Minibinder design against FlgB

The target is the flagellar basal body rod protein FlgB from unclassified Planctomycetota, and the sequence shown may be one domain of it.

Target sequence: MAESARIAEYLEAGLRASSLRQAVIANNIANMATPGFRRSTLPFEKAFAEAVARGKPVDHQAVLRHIVQPRTGDLNPFGNDVHIDTEVGELVKNSMLYTTYARLLNRMYRQMELAMAPPGA

Starting binder sequence: MSEEEEEEFAEALEEIVEEIVEKYPDPEFSKLVRLVAEALFEIVEDLGFDPEVKEIAKSILKDFLE

Predicted starting complex, target first:
């Protein structure tokens, strides 16, 4: 019971973080032709793992601080570091992670509903 | 598509899970990581164990390592 509530909290934090990363990737794609633009990434998984392993809440404000501009890629002809095939790959991967958290949350909430249902309901 | 491929993929995910749990030895986190791995396996299974999808699932778990 306390275990399930805590796991649900962590899954919700993961859902929010992956949702935020979706917006970061979408912003990169939206600026693929913008001269001087630098792509951003959101590598939240390590920080998330560390917080969860210590039994600490995943701080939304701390996740925002993990948005970084790597500046490691080559410039495209528009003079920015966005490469559409890379961004699409990151989008697909992030969507799969989001789906993972969503499925787990739905399963947990459904199990909670069944446990609270009257016998024979 | 074969039972051999399913077993090989399940073992690959388990190997990554064991690395994560060893790096972050906490009972609550271990339960979380195993749930994530189980859900990833189910998603890959729903998509027919596509090789590209299998690699994405492994990459997702590996992000917890670094």
């Amino acid at each position: 019971m306390a275990e399930s509530a805590r796991i649900a909290e962590y899954l919700e934090a993961g859902l929010r973080a992956s949702s935020l990363r979706q917006a970061v990737i979408a912003n990169n794609i939206a600026n693929m032709a913008t001269p001087g633009f630098r792509r951003s990434t959101l590598p939240f998984e390590k920080a998330f793992a560390e917080a969860v392993a210590r039994g600490k809440p995943v701080d939304h404000q701390a996740v925002l601080r993990h948005i970084v501009q790597p500046r490691t890629g080559d410039l495209n002809p528009f003079g920015n570091d966005v490469h559409i095939d890379t961004e699409v790959g990151e989008l697909v991967k992030n969507s799969m992670l989001y789906t993972t958290y969503a499925r787990l949350l739905n399963r947990m909430y459904r199990q909670m509903e069944l446990a609270m249902a009257p016998p024979g309901a | 598509m074969s039972e051999e491929e399913e077993e090989e993929f399940a073992e690959a995910l388990e190997e990554i899970v064991e690395e994560i749990v060893e790096k972050y030895p906490d009972p609550e986190f271990s339960k979380l990581v195993r749930l994530v791995a189980e859900a990833l396996f189910e998603i890959v299974e729903d998509l027919g164990f596509d090789p590209e999808v299998k690699e994405i699932a492994k990459s997702i778990l590996k992000d917890f390592l670094e």

All structures and binding outcomes here come from computed models of the interface, and none is measured.

The first candidate makes L40->I and I60->L in the starting binder, which serves as the template, and is predicted to bind worse. In the template, L40 in helix 2 packs against target M96 and T100, while I60 in helix 3 lies against target K93, M96 and L97. I40 keeps only T100, L60 loses K93, and binder V53 also comes off M96. Leucine and isoleucine are the same size but branch at different carbons, so the loss suggests that this patch is sensitive to shape, although either edit could be responsible.

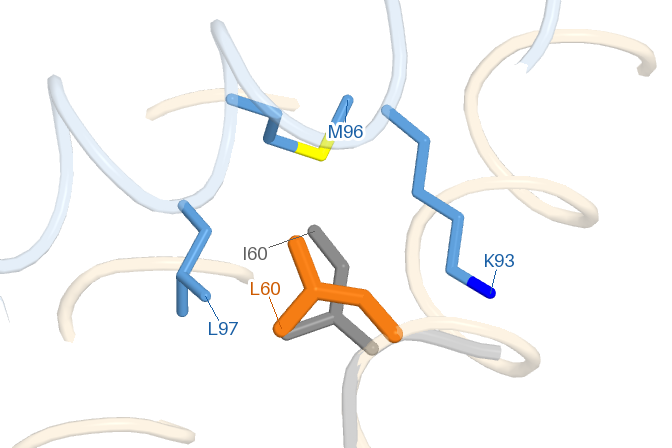
I60->L beside target K93, M96 and L97, with the old side chain in gray, the new one in orange and the target's residues in blue. Here and below, any dashes link polar atoms that lie close in one sampled model; the text follows the consensus of the predictions, so the two can differ.

On its own, I60->V is predicted to impair binding. Valine still reaches target K93, M96 and L97, but binder L40 loses target T100 and binder V53 loses target M96. Valine is one carbon shorter than isoleucine, and that carbon may help seat the neighboring side chains. The template keeps I60.

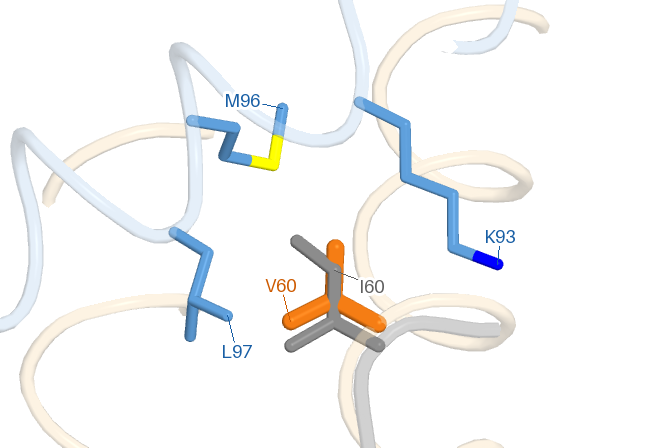
I60->V with target K93, M96 and L97.

Combining D26->S and E28->I gives a candidate that is predicted to bind far worse. In the template, D26 sits in the loop before helix 2 and rests on target A53. Binder E28, early in that helix, packs on target R6 and lies near the like charge of target E3. The candidate has no reliably modelled position on the target, so there are no new contacts to compare, and the old ones do not explain the loss.

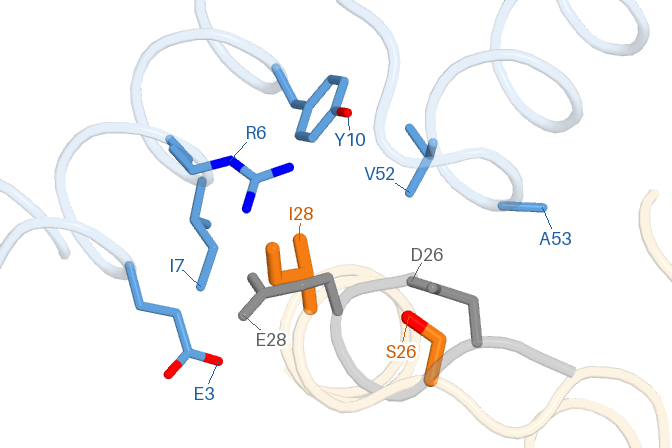
E28->I and D26->S with target E3, R6, I7, Y10, V52 and A53.

The pair L40->I and F64->R is predicted to destabilize the complex severely. Binder L40 normally contacts target M96 and T100, and binder F64, near the end of helix 3, lies against target E45. An arginine could in principle pair with that glutamate, but the model finds no convincing complex. Trading an aromatic ring for a flexible, charged chain may be costly, though L40->I, now present in another losing pair, could contribute.

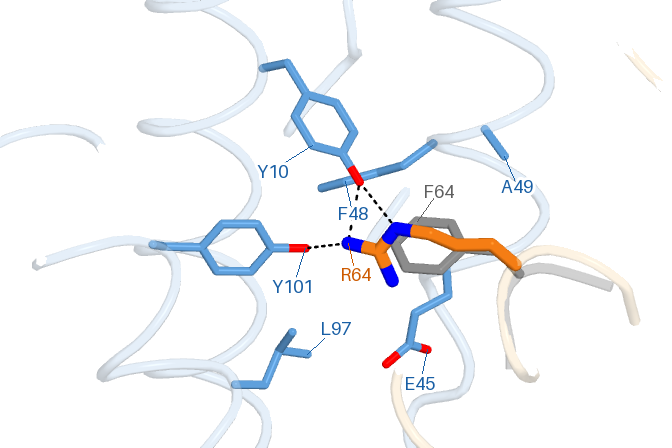
F64->R with target Y10, E45, F48, A49, L97 and Y101.

With E38->Q and E42->I, both in helix 2, the binder is predicted to bind worse. Each glutamate forms a salt bridge with target R107 in the template. Q38 makes no stable contact, I42 only grazes target R103, and binder L40 slips off target T100. The likely cost is the removal of negative charge opposite the target's arginines, but the pair does not show which glutamate matters more.

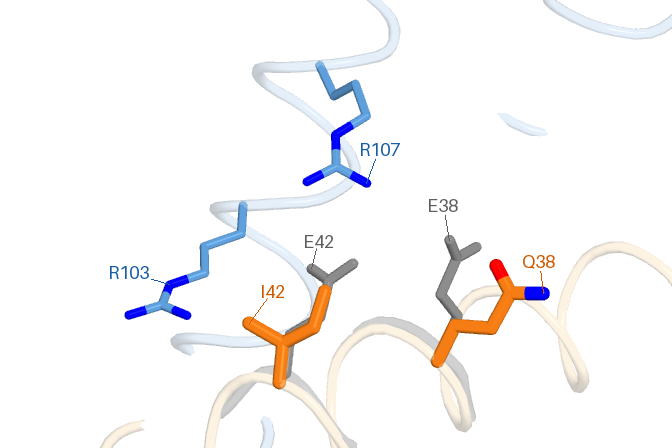
E42->I and E38->Q with target R103 and R107.

Y24->F together with D46->Q is predicted to impair binding sharply. Binder Y24, in the loop before helix 2, packs on target A49, E50 and A53, and without the hydroxyl F24 keeps only A49 and E50. In helix 2, the salt bridge from binder D46 to target R103 becomes a hydrogen bond from neutral Q46. Both edits look conservative, yet one shrinks a contact and the other gives up a charge pair, and either may account for the loss.

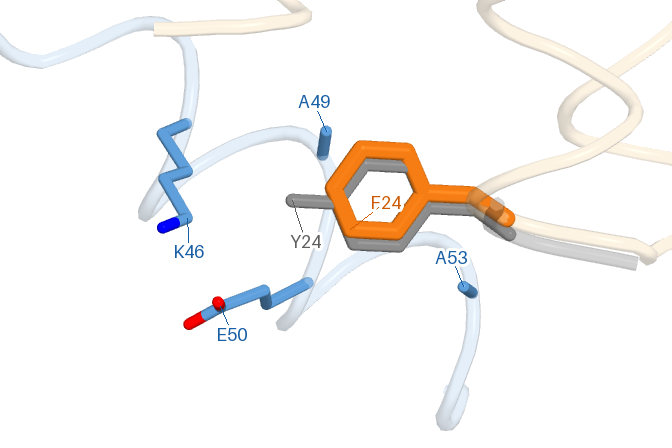
Y24->F with target K46, A49, E50 and A53.

The next candidate carries E38->Y and F64->Y and is predicted to bind much worse. The first edit removes the charge that pairs with target R107, and the second adds a hydroxyl to the ring that lies on target E45. The resulting placement is too uncertain to read contacts from. Neither replacement of binder F64 has been tested alone, so a preference for phenylalanine is only tentative. The starting binder remains the template.

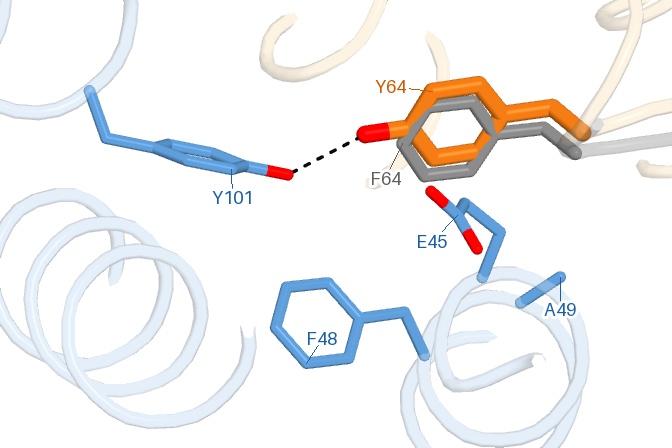
F64->Y with target E45, F48, A49 and Y101.

A39->E and D63->N together are predicted to improve binding. Binder A39, in helix 2, contacts only target L104. The longer E39 packs on target T100, R103 and L104 and forms salt bridges with R103 and R107, so it offers both a carbon chain for packing and a charge for the arginines. In helix 3, binder D63 pairs with target K93 but also sits against the like charge of target E45. Neutral N63 still packs on E45 and hydrogen bonds to K93, which plausibly relieves repulsion. Binder S59 also gains packing on K93, and binder E66 gains a backbone hydrogen bond with target K46. The edits share the credit, and both enter the template.

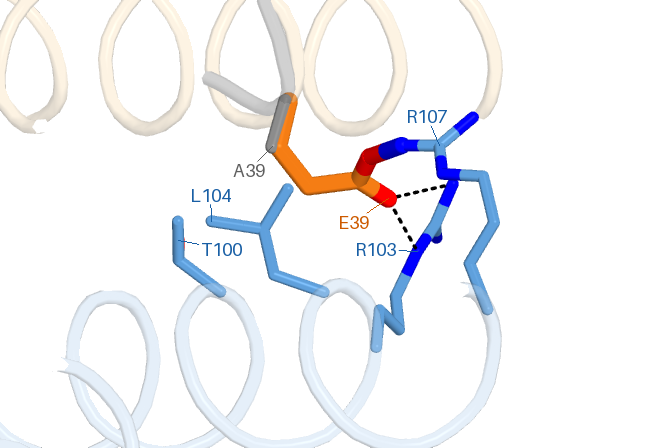
A39->E with target T100, R103, L104 and R107.

On this template, L32->Q with N63->S is predicted to destabilize the complex badly. Binder L32, in helix 2, packs on target Y10 and L11, a hydrophobic surface where a polar amide would be hard to satisfy. Serine at binder position 63 may be too short to keep the contacts with target E45 and K93. Both reasons are inferences, since the candidate settles into no dependable binding arrangement.

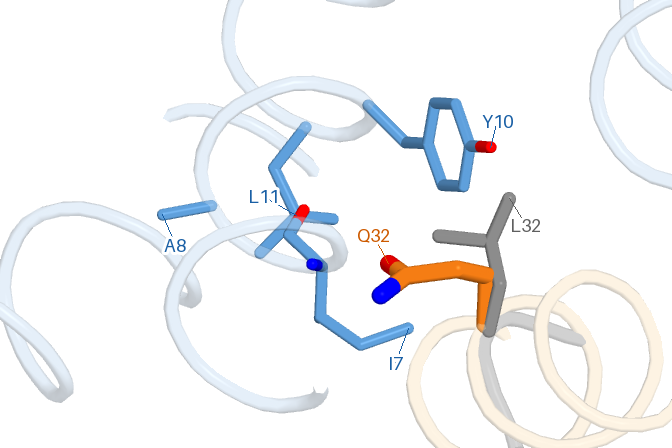
L32->Q, with the variant laid onto the earlier design's pose, beside target I7, A8, Y10 and L11.

The edits F29->Y and E66->H are predicted to impair binding greatly. Binder F29, in helix 2, rests on target A49 and V52, nonpolar side chains that offer a hydroxyl no partner. Binder E66 is the C-terminal residue and has the backbone hydrogen bond with target K46, and histidine removes its side-chain negative charge near that lysine. With no trustworthy model of this complex, the cause stays open.

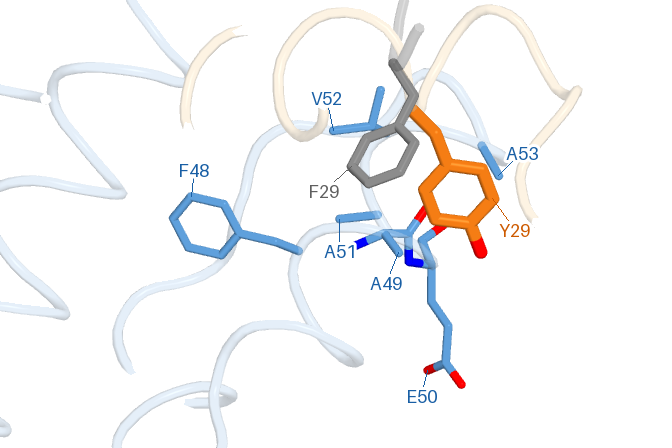
F29->Y, with the variant laid onto the earlier design's pose, beside target F48, A49, E50, A51, V52 and A53.

A candidate with V53->K and E66->D is predicted to bind about as well as the template. Binder V53, in helix 3, packs on target M96, whereas K53 only brushes it. D66 keeps the negative charge but has just a faint contact with target K46 in place of the hydrogen bond. These contacts seem to contribute little, unless the edits offset each other. Neither is carried forward.

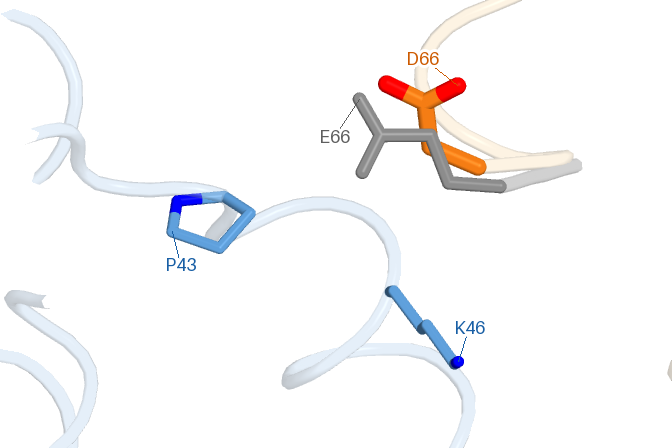
E66->D with target P43 and K46.

The single edit E39->S is predicted to bind far worse. Serine still touches target T100 and L104 but loses the packing on R103 and the salt bridges with R103 and R107. Binder S59 also loses its packing on target K93. New contacts from binder L32 to target F48 and from binder V36 to target T100 do not compensate. This candidate isolates position 39 and suggests that glutamate's reach and charge matter there.

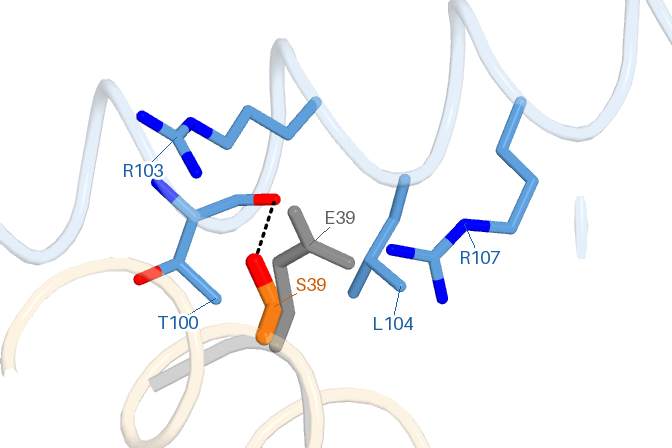
E39->S with target T100, R103, L104 and R107.

L35->A paired with S59->T is predicted to destabilize the complex markedly. A35, in helix 2, still contacts target L104, though with much less side chain than leucine. In helix 3, S59 packs on and hydrogen bonds to target K93, while T59 hardly reaches it. Binder I60 and N63 lose their contacts with K93 too, and binder E66 loses its hydrogen bond with target K46. Threonine's extra methyl may disturb the arrangement around K93, or the smaller residue at 35 may shift the whole binder.

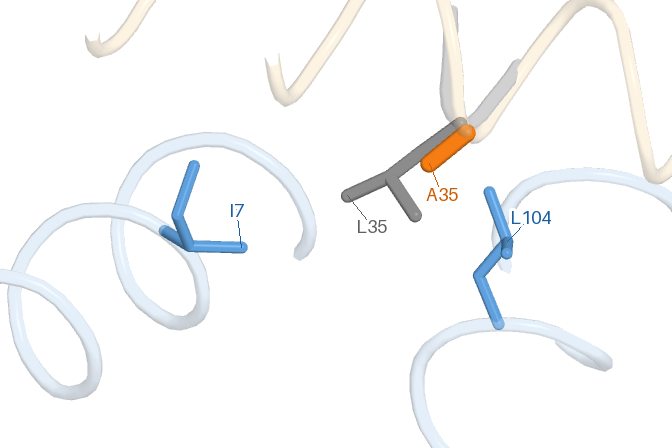
L35->A with target I7 and L104.

With D26->S and V44->I, the binder is predicted to bind better. In the template, loop residue D26 only skims target V52 and A53, and V44 in helix 2 only skims target M96. The smaller, uncharged S26 settles on A53, and the longer I44 packs on M96. Binder L32 gains target F48 and V52, and binder F64 gains F48, while binder I43 loses M96 and binder E66 loses its hydrogen bond with target K46. Closer hydrophobic packing is a likely explanation, though neither edit is isolated. Both are carried into the template.

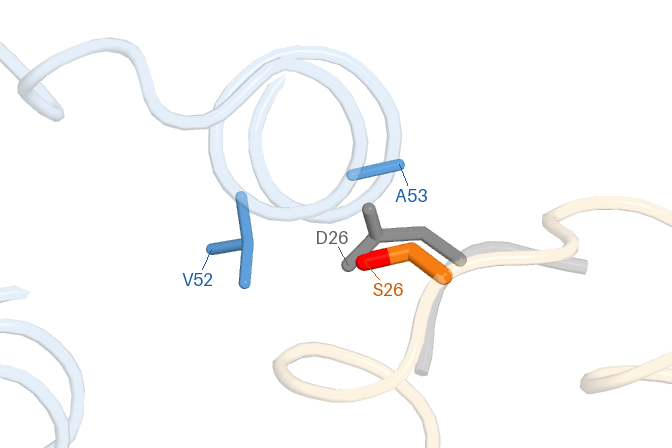
D26->S with target V52 and A53.

Making L35->V and E39->L is predicted to impair binding severely, and the model cannot place the binder with any certainty. Valine shortens the side chain that packs on target L104. Leucine at binder position 39 has bulk for packing but cannot form the salt bridges with target R103 and R107. As with E39->S, lost charge is a plausible cause, although the edit at 35 may add to it.

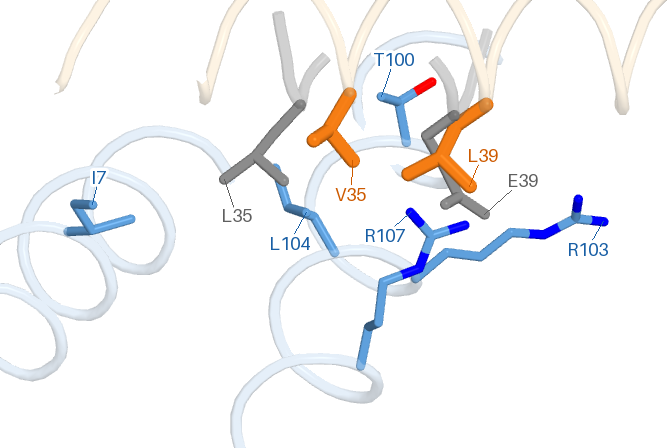
E39->L and L35->V with target I7, T100, R103, L104 and R107.

Applied alone, E28->I is predicted to stabilize the complex. In the current template, binder E28 packs on target R6 and forms a salt bridge with it. I28 gives up the charge pair but packs on target R6, I7 and Y10, while binder L32 trades Y10 for I7. Hydrophobic coverage of this target helix appears to be worth more than the salt bridge, and the edit is kept. The template now contains both D26->S and E28->I, which together were predicted to bind far worse in the starting binder. Their effect evidently depends on the edits at 39, 44 or 63, in a way the contacts do not explain.

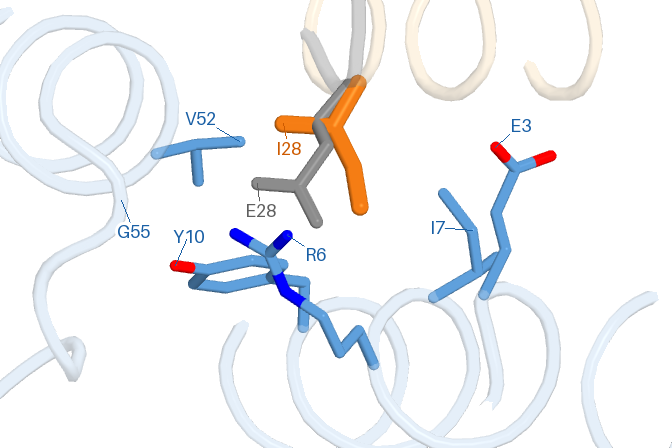
E28->I with target E3, R6, I7, Y10, V52 and G55.

The best design overall carries D26->S, E28->I, A39->E, V44->I and D63->N. It has a confidently modelled interface and is predicted to bind far better than the starting binder.

Final binder sequence: MSEEEEEEFAEALEEIVEEIVEKYPSPIFSKLVRLVAEELFEIIEDLGFDPEVKEIAKSILKNFLE

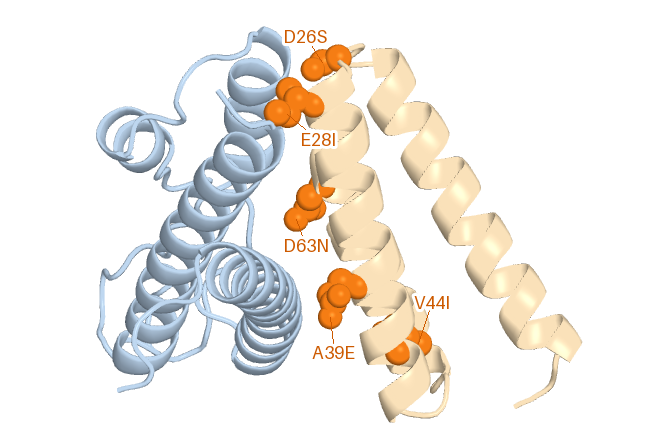
The whole final complex, with the target in pale blue, the binder in pale orange and the side chains that differ from the start as orange spheres.

Against FlgB, the predictions favor well-fitted hydrophobic side chains with acidic residues facing the arginines. Binder I28, F29 and L32 cover the surface formed by target I7, Y10, L11, F48, A49 and V52, with Y24 and a small S26 at the adjoining loop and F64 also reaching target F48. Binder L35 lies on target L104, and binder L40, I44, I56 and I60 surround target M96, with isoleucine preferred to valine at 60. Opposite target R103 and R107, the predictions favor glutamate at binder position 39, supported by E42 and D46. Near target K93 and E45, they favor the neutral hydrogen bonding of binder S59 and N63.

The predictions argue against removing the acids that face R103 and R107, shortening binder L35 or I60, and adding polar groups at binder positions 29, 32 or 64. The evidence is clearest for positions 28, 39 and 60, where edits are tested alone. The rest comes from paired edits or modelled contacts, and an edit that loses in one template can still be favored in another.